# Interface edits in a minibinder against a DUF6362 protein

The target is a DUF6362 domain-containing protein from Pseudomonadota.

Target sequence: MTDWTPAMVEERLAVAALVLKRMPEPRRQGYFSTWPEIVHSFGDKVGQEPKPMRVLPSPQDISRMEETLTWTACLEPLDGKIVWMKAHGERWKEICWAVGLRRSAAHQHWQYGLSVIALTLNRRSFNRSLSKRKVIALATGA

Starting binder sequence: MKKEILTIEQKNGLYYLIDGYEFFADDDGEFYERFSKLKRRVIDGEYESYEEIFNEAINLHEEFIEKLR

Co-folded model of the target and the binder:
Amino acid sequence: MTDWTPAMVEERLAVAALVLKRMPEPRRQGYFSTWPEIVHSFGDKVGQEPKPMRVLPSPQDISRMEETLTWTACLEPLDGKIVWMKAHGERWKEICWAVGLRRSAAHQHWQYGLSVIALTLNRRSFNRSLSKRKVIALATGA
Amino acid sequence: MKKEILTIEQKNGLYYLIDGYEFFADDDGEFYERFSKLKRRVIDGEYESYEEIFNEAINLHEEFIEKLR
Repeated sequence: MTDWTPAMVEERLAVAALVLKRMPEPRRQGYFSTWPEIVHSFGDKVGQEPKPMRVLPSPQDISRMEETLTWTACLEPLDGKIVWMKAHGERWKEICWAVGLRRSAAHQHWQYGLSVIALTLNRRSFNRSLSKRKVIALATGA
Repeated sequence: MKKEILTIEQKNGLYYLIDGYEFFADDDGEFYERFSKLKRRVIDGEYESYEEIFNEAINLHEEFIEKLR
């Protein structure tokens, strides 16, 4: 039995983002057809790229990353975009620009998105009409 | 080496405290990254005690505030 918390979800999404960065570009594009600019924000270099001497992700890393990518299916598109931009290391000012929200609103959407994922992974039902703050509290065990 | 086992409430408290400091430091890349790493230590259990992480978080935040002056 695993009790997922929003913190654990954040960590796994960040790991998934790092694994995704090491994937070939066409495969990355297929994972994010709705938000292709997020994938490209991992900074393809202009000009000659260093030889990729790093070990490619293991099959286990890829499988774990692909499973993690399915987690955002339970989120509204706005929340999913925020969650993924943060996982990719985007700064809050850039996230706010991309989604048209003020920093505190974007931060709350992010916490909410992580909480919805955590509750879903824990197989807990919750009232979708609850406020974001109440959902966040449920996911942290309050 | 002895390691304190934290309750879920203690871990959540530390996580959200540091997350708030990280958010506040968004405009400063160095401090943002330092808070991000500290938050990761809480998630990964890389600490000896609650007091260790709490004091590190408070001290790092105070250091950041002093930089702003």

All structures and outcomes described here are model predictions, and none has been tested by experiment.

## Polar contacts of the first helix and loop

The first candidate changes binder Asn12 to Thr, and predicted binding is reduced. In the parent sequence, the best design so far, Asn12 lies in the first helix and hydrogen bonds to the backbone of target Thr140. The candidate has no reliable modelled position, perhaps because the shorter reach of threonine cannot preserve that bond.

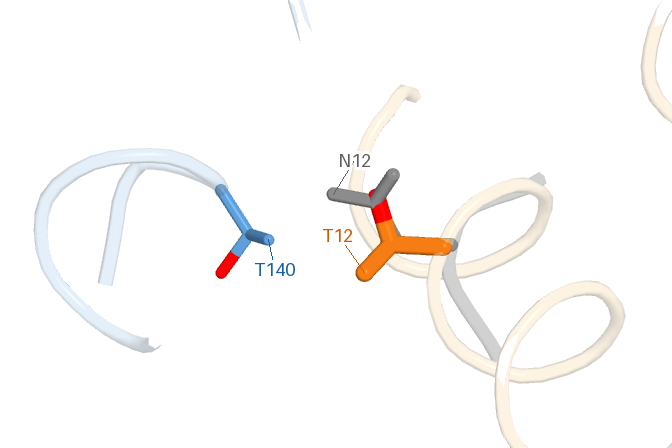
Binder Asn12 to Thr beside target Thr140, with the old side chain in gray, the new one in orange and the target residue in blue. Here and below, any dashes link polar atoms that lie close in one sampled model; the description keeps to bonds found in a majority of the models.

Changing binder Glu22 to Arg gives a candidate that is inferior by the score. Glu22, also in the first helix, forms a salt bridge with target Lys86. Arginine would replace that attraction with repulsion, which may explain why the binder's placement becomes uncertain.

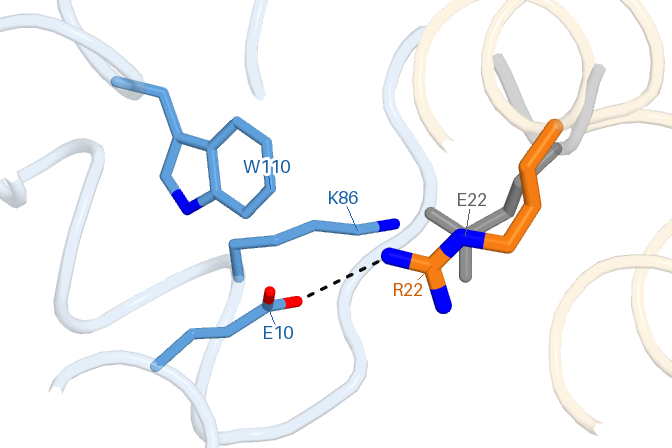
Binder Glu22 to Arg, with target Glu10, Lys86 and Trp110.

A candidate combining binder Asp27 to Glu and Ile43 to Glu comes out behind in the prediction. Loop residue Asp27 pairs with target Arg103, while Ile43 in the second helix rests against target Glu11. The edits lengthen one acid and put another beside a negative charge, but no dependable complex emerges and their effects cannot be separated.

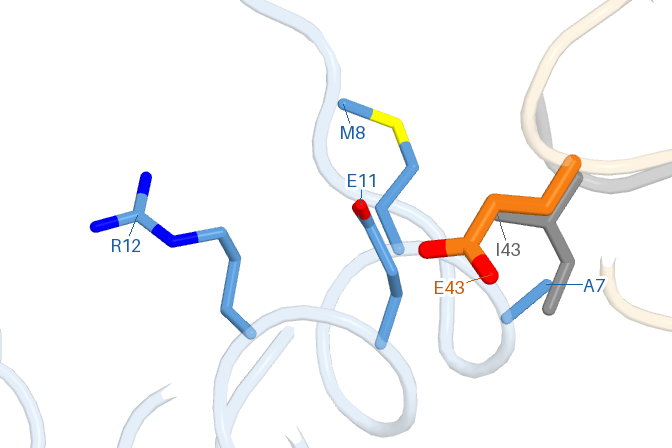
Binder Ile43 to Glu, laid onto the parent's pose, with target Ala7, Met8, Glu11 and Arg12.

With binder Glu22 to Asp, predicted affinity is lower. The charge is retained, yet the binding geometry is unresolved. Aspartate is a methylene shorter, suggesting that the salt bridge to target Lys86 depends on reach as well as charge.

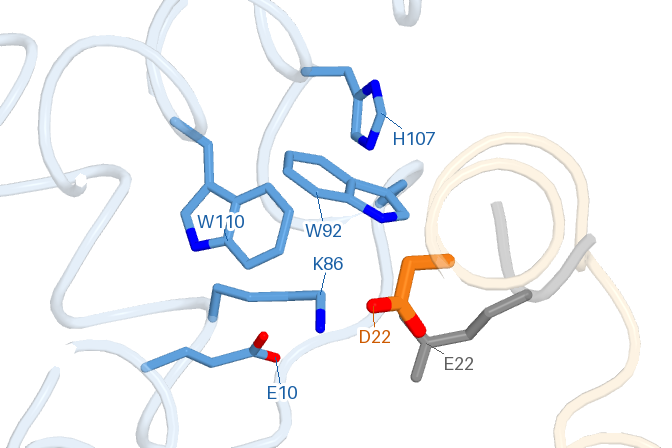
Binder Glu22 to Asp, laid onto the parent's pose, with target Glu10, Lys86, Trp92, His107 and Trp110.

## Around target Arg91 and Thr140

The edit of binder Gly29 to Asp improves predicted binding. Glycine at the start of the second helix only grazes target Arg91, whereas aspartate forms a salt bridge with it. This added charge pair probably accounts for the gain, and Asp29 enters the parent sequence.

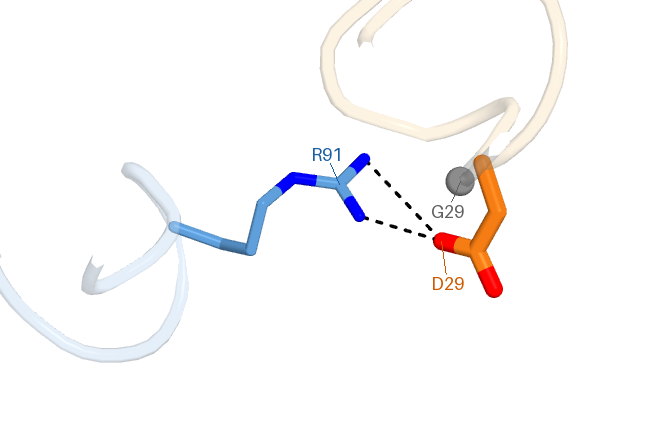
Binder Gly29 to Asp, with target Arg91.

Binder Tyr32 to Lys together with Arg40 to Ile is far inferior by the score. In the parent's second helix, Tyr32 hydrogen bonds to target Lys86 and lies against Arg91, while Arg40 makes only marginal contact with target Glu11 and Ala14. The candidate cannot be placed with confidence. A lysine beside those basic target residues is a plausible cause, although the paired edits leave this unproven.

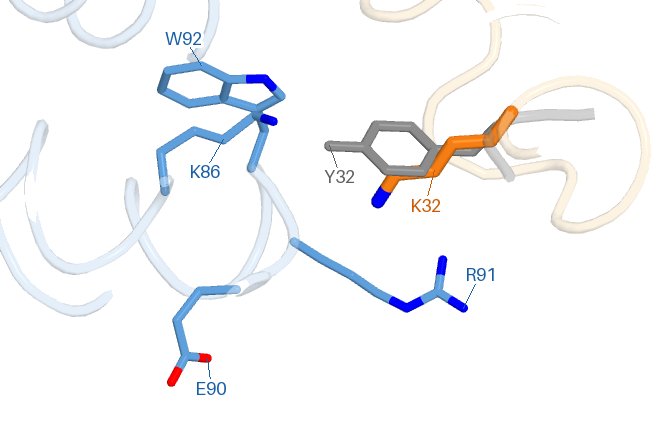
Binder Tyr32 to Lys, with target Lys86, Glu90, Arg91 and Trp92.

Predicted affinity is much lower after changing binder Asn12 to Leu. Leucine is similar in size, but its side chain cannot hydrogen bond to the backbone of target Thr140, and the modelled complex is unreliable. Alongside the threonine result, this suggests that both the polarity and the geometry of the amide matter.

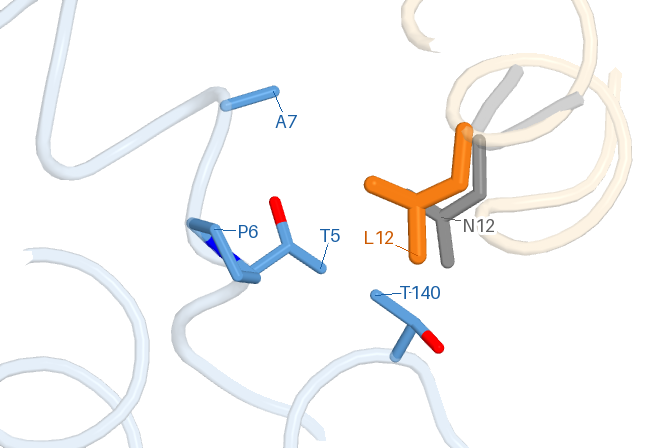
Binder Asn12 to Leu, laid onto the parent's pose, with target Thr5, Pro6, Ala7 and Thr140.

The candidate carrying binder Asp26 to Asn comes out far behind in the prediction. From the loop, Asp26 forms salt bridges with target Arg91 and Arg103, lies against Trp92, and hydrogen bonds to the backbone of Trp92 and Lys93. Its own backbone also bonds to target Arg91. Asparagine has nearly the same shape but yields no trustworthy placement, so the charged carboxylate appears central to this network.

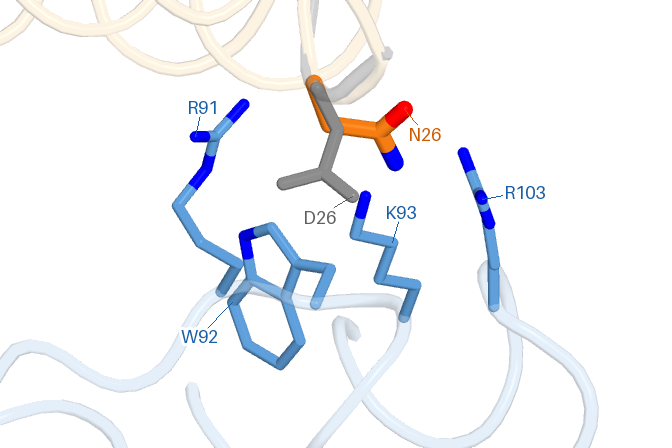
Binder Asp26 to Asn, laid onto the parent's pose, with target Arg91, Trp92, Lys93 and Arg103.

## The target's N-terminal helix

Combining binder Asp29 to Gly with Asp44 to Lys reduces predicted binding. The reversion removes the salt bridge to target Arg91, while the lysine replaces a second-helix acid close to the like-charged target Glu11. The binder's position is uncertain. Any benefit from lysine seems too small to offset the reversion.

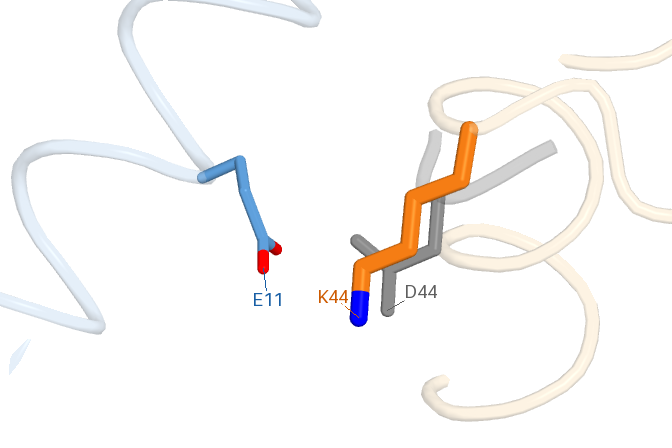
Binder Asp44 to Lys, with target Glu11.

Changing binder Tyr15 to Lys greatly lowers predicted affinity. This first-helix tyrosine lies across target Ala7 and Glu10 and hydrogen bonds to the latter. Lysine could in principle pair with that glutamate, but no convincing complex results, implying that charge does not substitute for the ring and its hydroxyl.

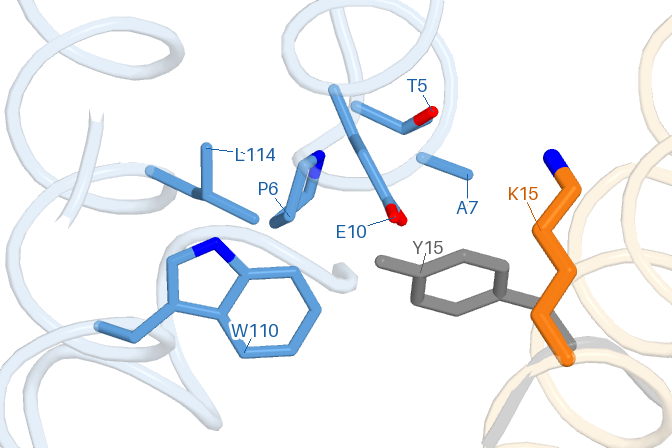
Binder Tyr15 to Lys, laid onto the parent's pose, with target residues including Ala7, Glu10 and Trp110.

A candidate with binder Phe24 to Glu and Arg40 to Ile is far superior by the score. Phe24, in the first helix, has no persistent target contact, and Glu24 only brushes target Arg103. Ile40, like the arginine before it, scarcely meets target Glu11. Elsewhere, the backbone of binder Phe23 gains a hydrogen bond to target Arg103, while binder Asp27 loses its salt bridge to that residue.

These small shifts do not explain so large a gain, and neither edit can be credited alone. Both enter the parent sequence. The tolerance of Ile40 here points to Tyr32 to Lys as the likelier cause of that earlier pair's loss.

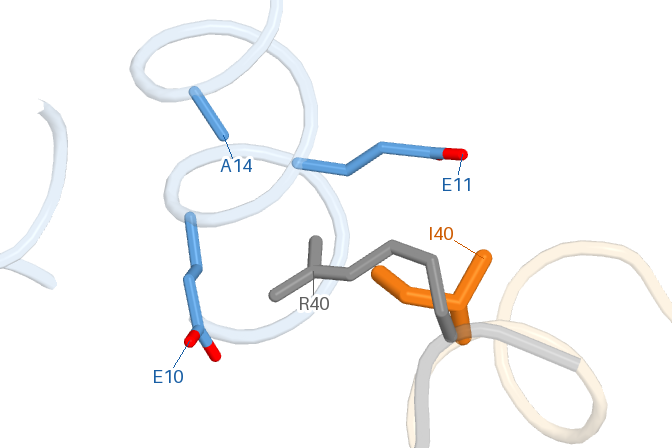
Binder Arg40 to Ile, with target Glu10, Glu11 and Ala14.

## Packing near target Trp92 and Glu11

With binder Phe23 to Gln, predicted binding is sharply reduced. The phenyl ring projects from the first helix against target Trp92, Arg103 and His107, whereas glutamine keeps only the His107 contact and loses the backbone bond to Arg103. Binder Asp19 also loses its hydrogen bond to target Gln111. A flexible polar side chain seems a poor replacement for a broad, flat ring.

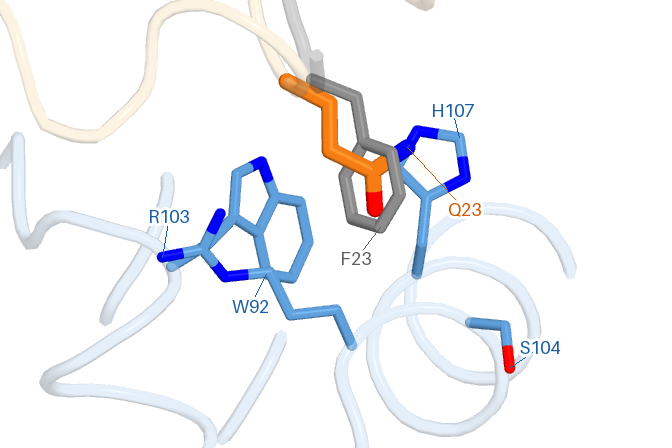
Binder Phe23 to Gln, with target Trp92, Arg103, Ser104 and His107.

Binder Ile40 to Asp with Ile43 to Arg comes out far behind in the prediction. In the parent, Ile43 sits against target Ala7 and Glu11, and Ile40 lies at the edge of Glu11. The candidate has no well-defined binding mode. Repulsion between binder Asp40 and target Glu11, lost nonpolar packing at position 43, or both could be responsible.

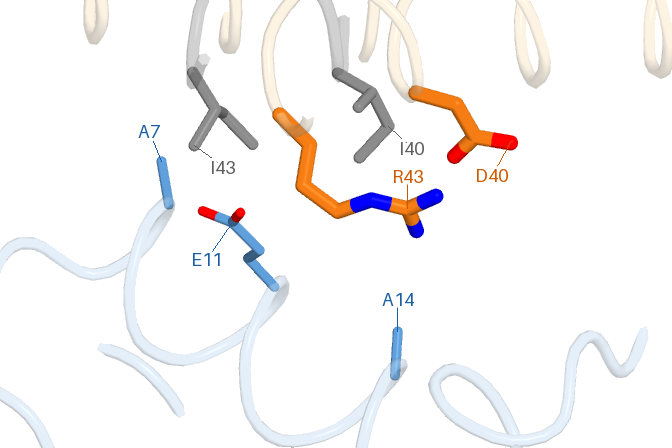
Binder Ile43 to Arg and Ile40 to Asp, with target Ala7, Glu11 and Ala14.

The edit of binder Phe23 to Ile is markedly inferior by the score. Like glutamine, isoleucine retains contact with target His107 but not Trp92 or Arg103, and the bond from binder Asp19 to target Gln111 again disappears. Hydrophobicity alone thus appears insufficient, and the site probably favors the size and shape of an aromatic ring.

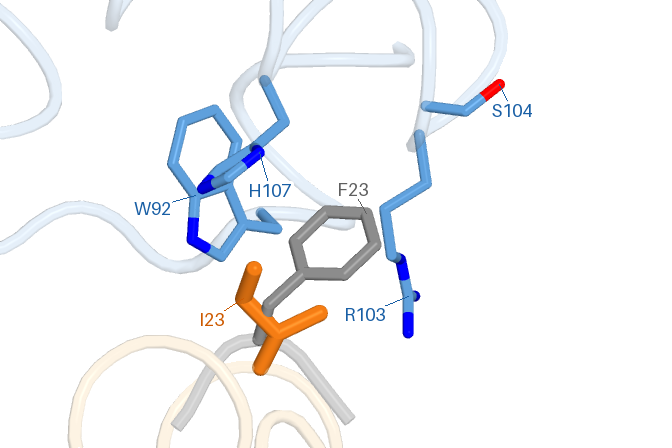
Binder Phe23 to Ile, with target Trp92, Arg103, Ser104 and His107.

## Charged and polar sites across the interface

Predicted affinity is higher after changing binder Asp44 to Arg. Aspartate places a negative charge near target Glu11, whereas arginine lies along that residue and forms a salt bridge with it. Binder Lys39 and Ile40 settle against target Glu10 and Glu11, respectively, and the backbone of binder Asp28 bonds to target Arg91. Turning repulsion into attraction probably drives the gain, despite loss of the bond from binder Asp19 to target Gln111. Arg44 is carried forward.

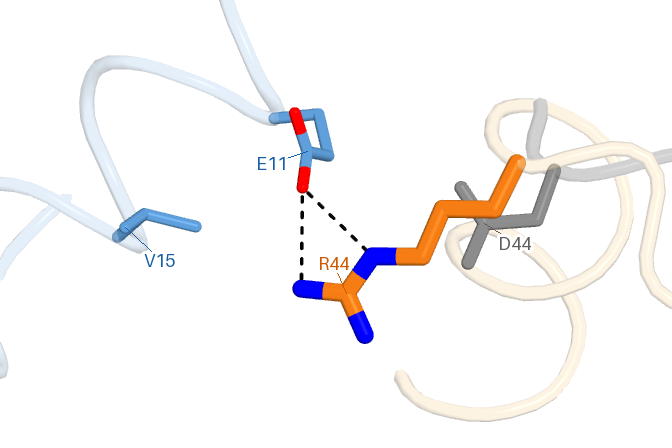
Binder Asp44 to Arg, with target Glu11 and Val15.

Changing binder Glu22 to Lys reduces predicted binding. Glu22 pairs with target Lys86 despite lying near target Glu10, while lysine finds no lasting partner. Other contacts rearrange: binder Asp26 gains a salt bridge to target Lys86 but loses its bonds to Arg103 and Lys93, and binder Asp19 and Asp27 regain theirs to target Gln111 and Arg103. As with arginine and aspartate, the result suggests a preference for a long acidic side chain.

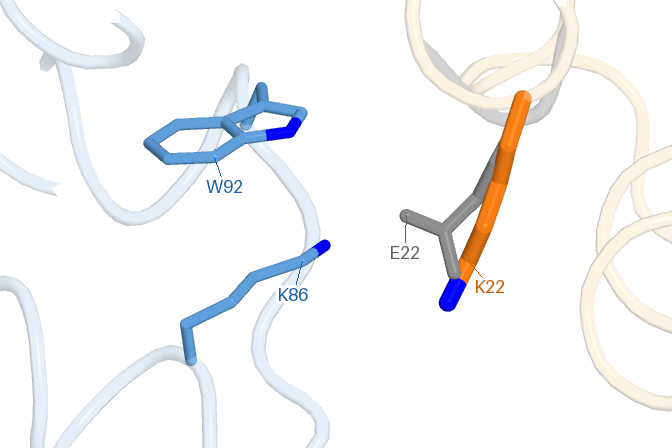
Binder Glu22 to Lys, with target Lys86 and Trp92.

A candidate pairing binder Tyr16 to Ser with Asp26 to Leu has much lower predicted affinity. In the parent, first-helix Tyr16 rests on and hydrogen bonds to target Thr140, and Asp26 ties the loop to target Arg91, Trp92, Lys93 and Arg103. The candidate docks differently, with Ser16 skimming target Leu20, Met23 and Pro24, and Leu26 meeting target Met85 and bonding through its backbone to Lys81. The asparagine result makes loss of Asp26 a likely contributor, though the share of each edit is unknown.

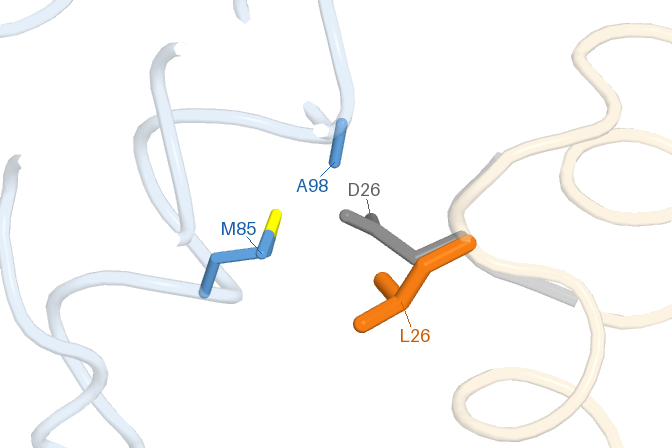
Binder Asp26 to Leu, with the parent binder laid onto the new pose near target Met85 and Ala98.

## The interface as a whole

The best design carries Phe24 to Glu, Gly29 to Asp, Arg40 to Ile and Asp44 to Arg. It comes out far ahead of the start in the prediction, with a confidently modelled interface.

Final binder sequence: MKKEILTIEQKNGLYYLIDGYEFEADDDDEFYERFSKLKIRVIRGEYESYEEIFNEAINLHEEFIEKLR

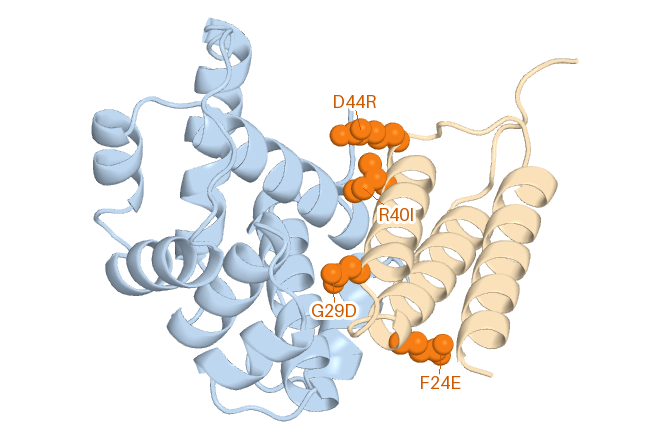
The final complex, with the target in pale blue, the binder in pale orange and side chains that differ from the start as orange spheres.

The predictions favor acidic binder residues facing the target's basic patch: Glu22 for Lys86, Asp26 for Arg103 and the nearby backbone, and Asp29 for Arg91. They also favor aromatic Phe23 against target Trp92, Arg103 and His107, Tyr15 over target Ala7 and Glu10, and the Asn12 amide at target Thr140. Opposite the acidic target Glu11, they favor a positive side chain, Arg44.

Support for binder Tyr16, Glu24, Tyr32, Ile40 and Ile43 is less direct, since each is changed only alongside another position. Binder Asp19 and Lys39 contact target His107 and Glu10, respectively, but are never varied. The predictions argue against shortening or reversing the acid at position 22, neutralizing position 26, removing the rings at 15 and 23, or replacing the amide at 12.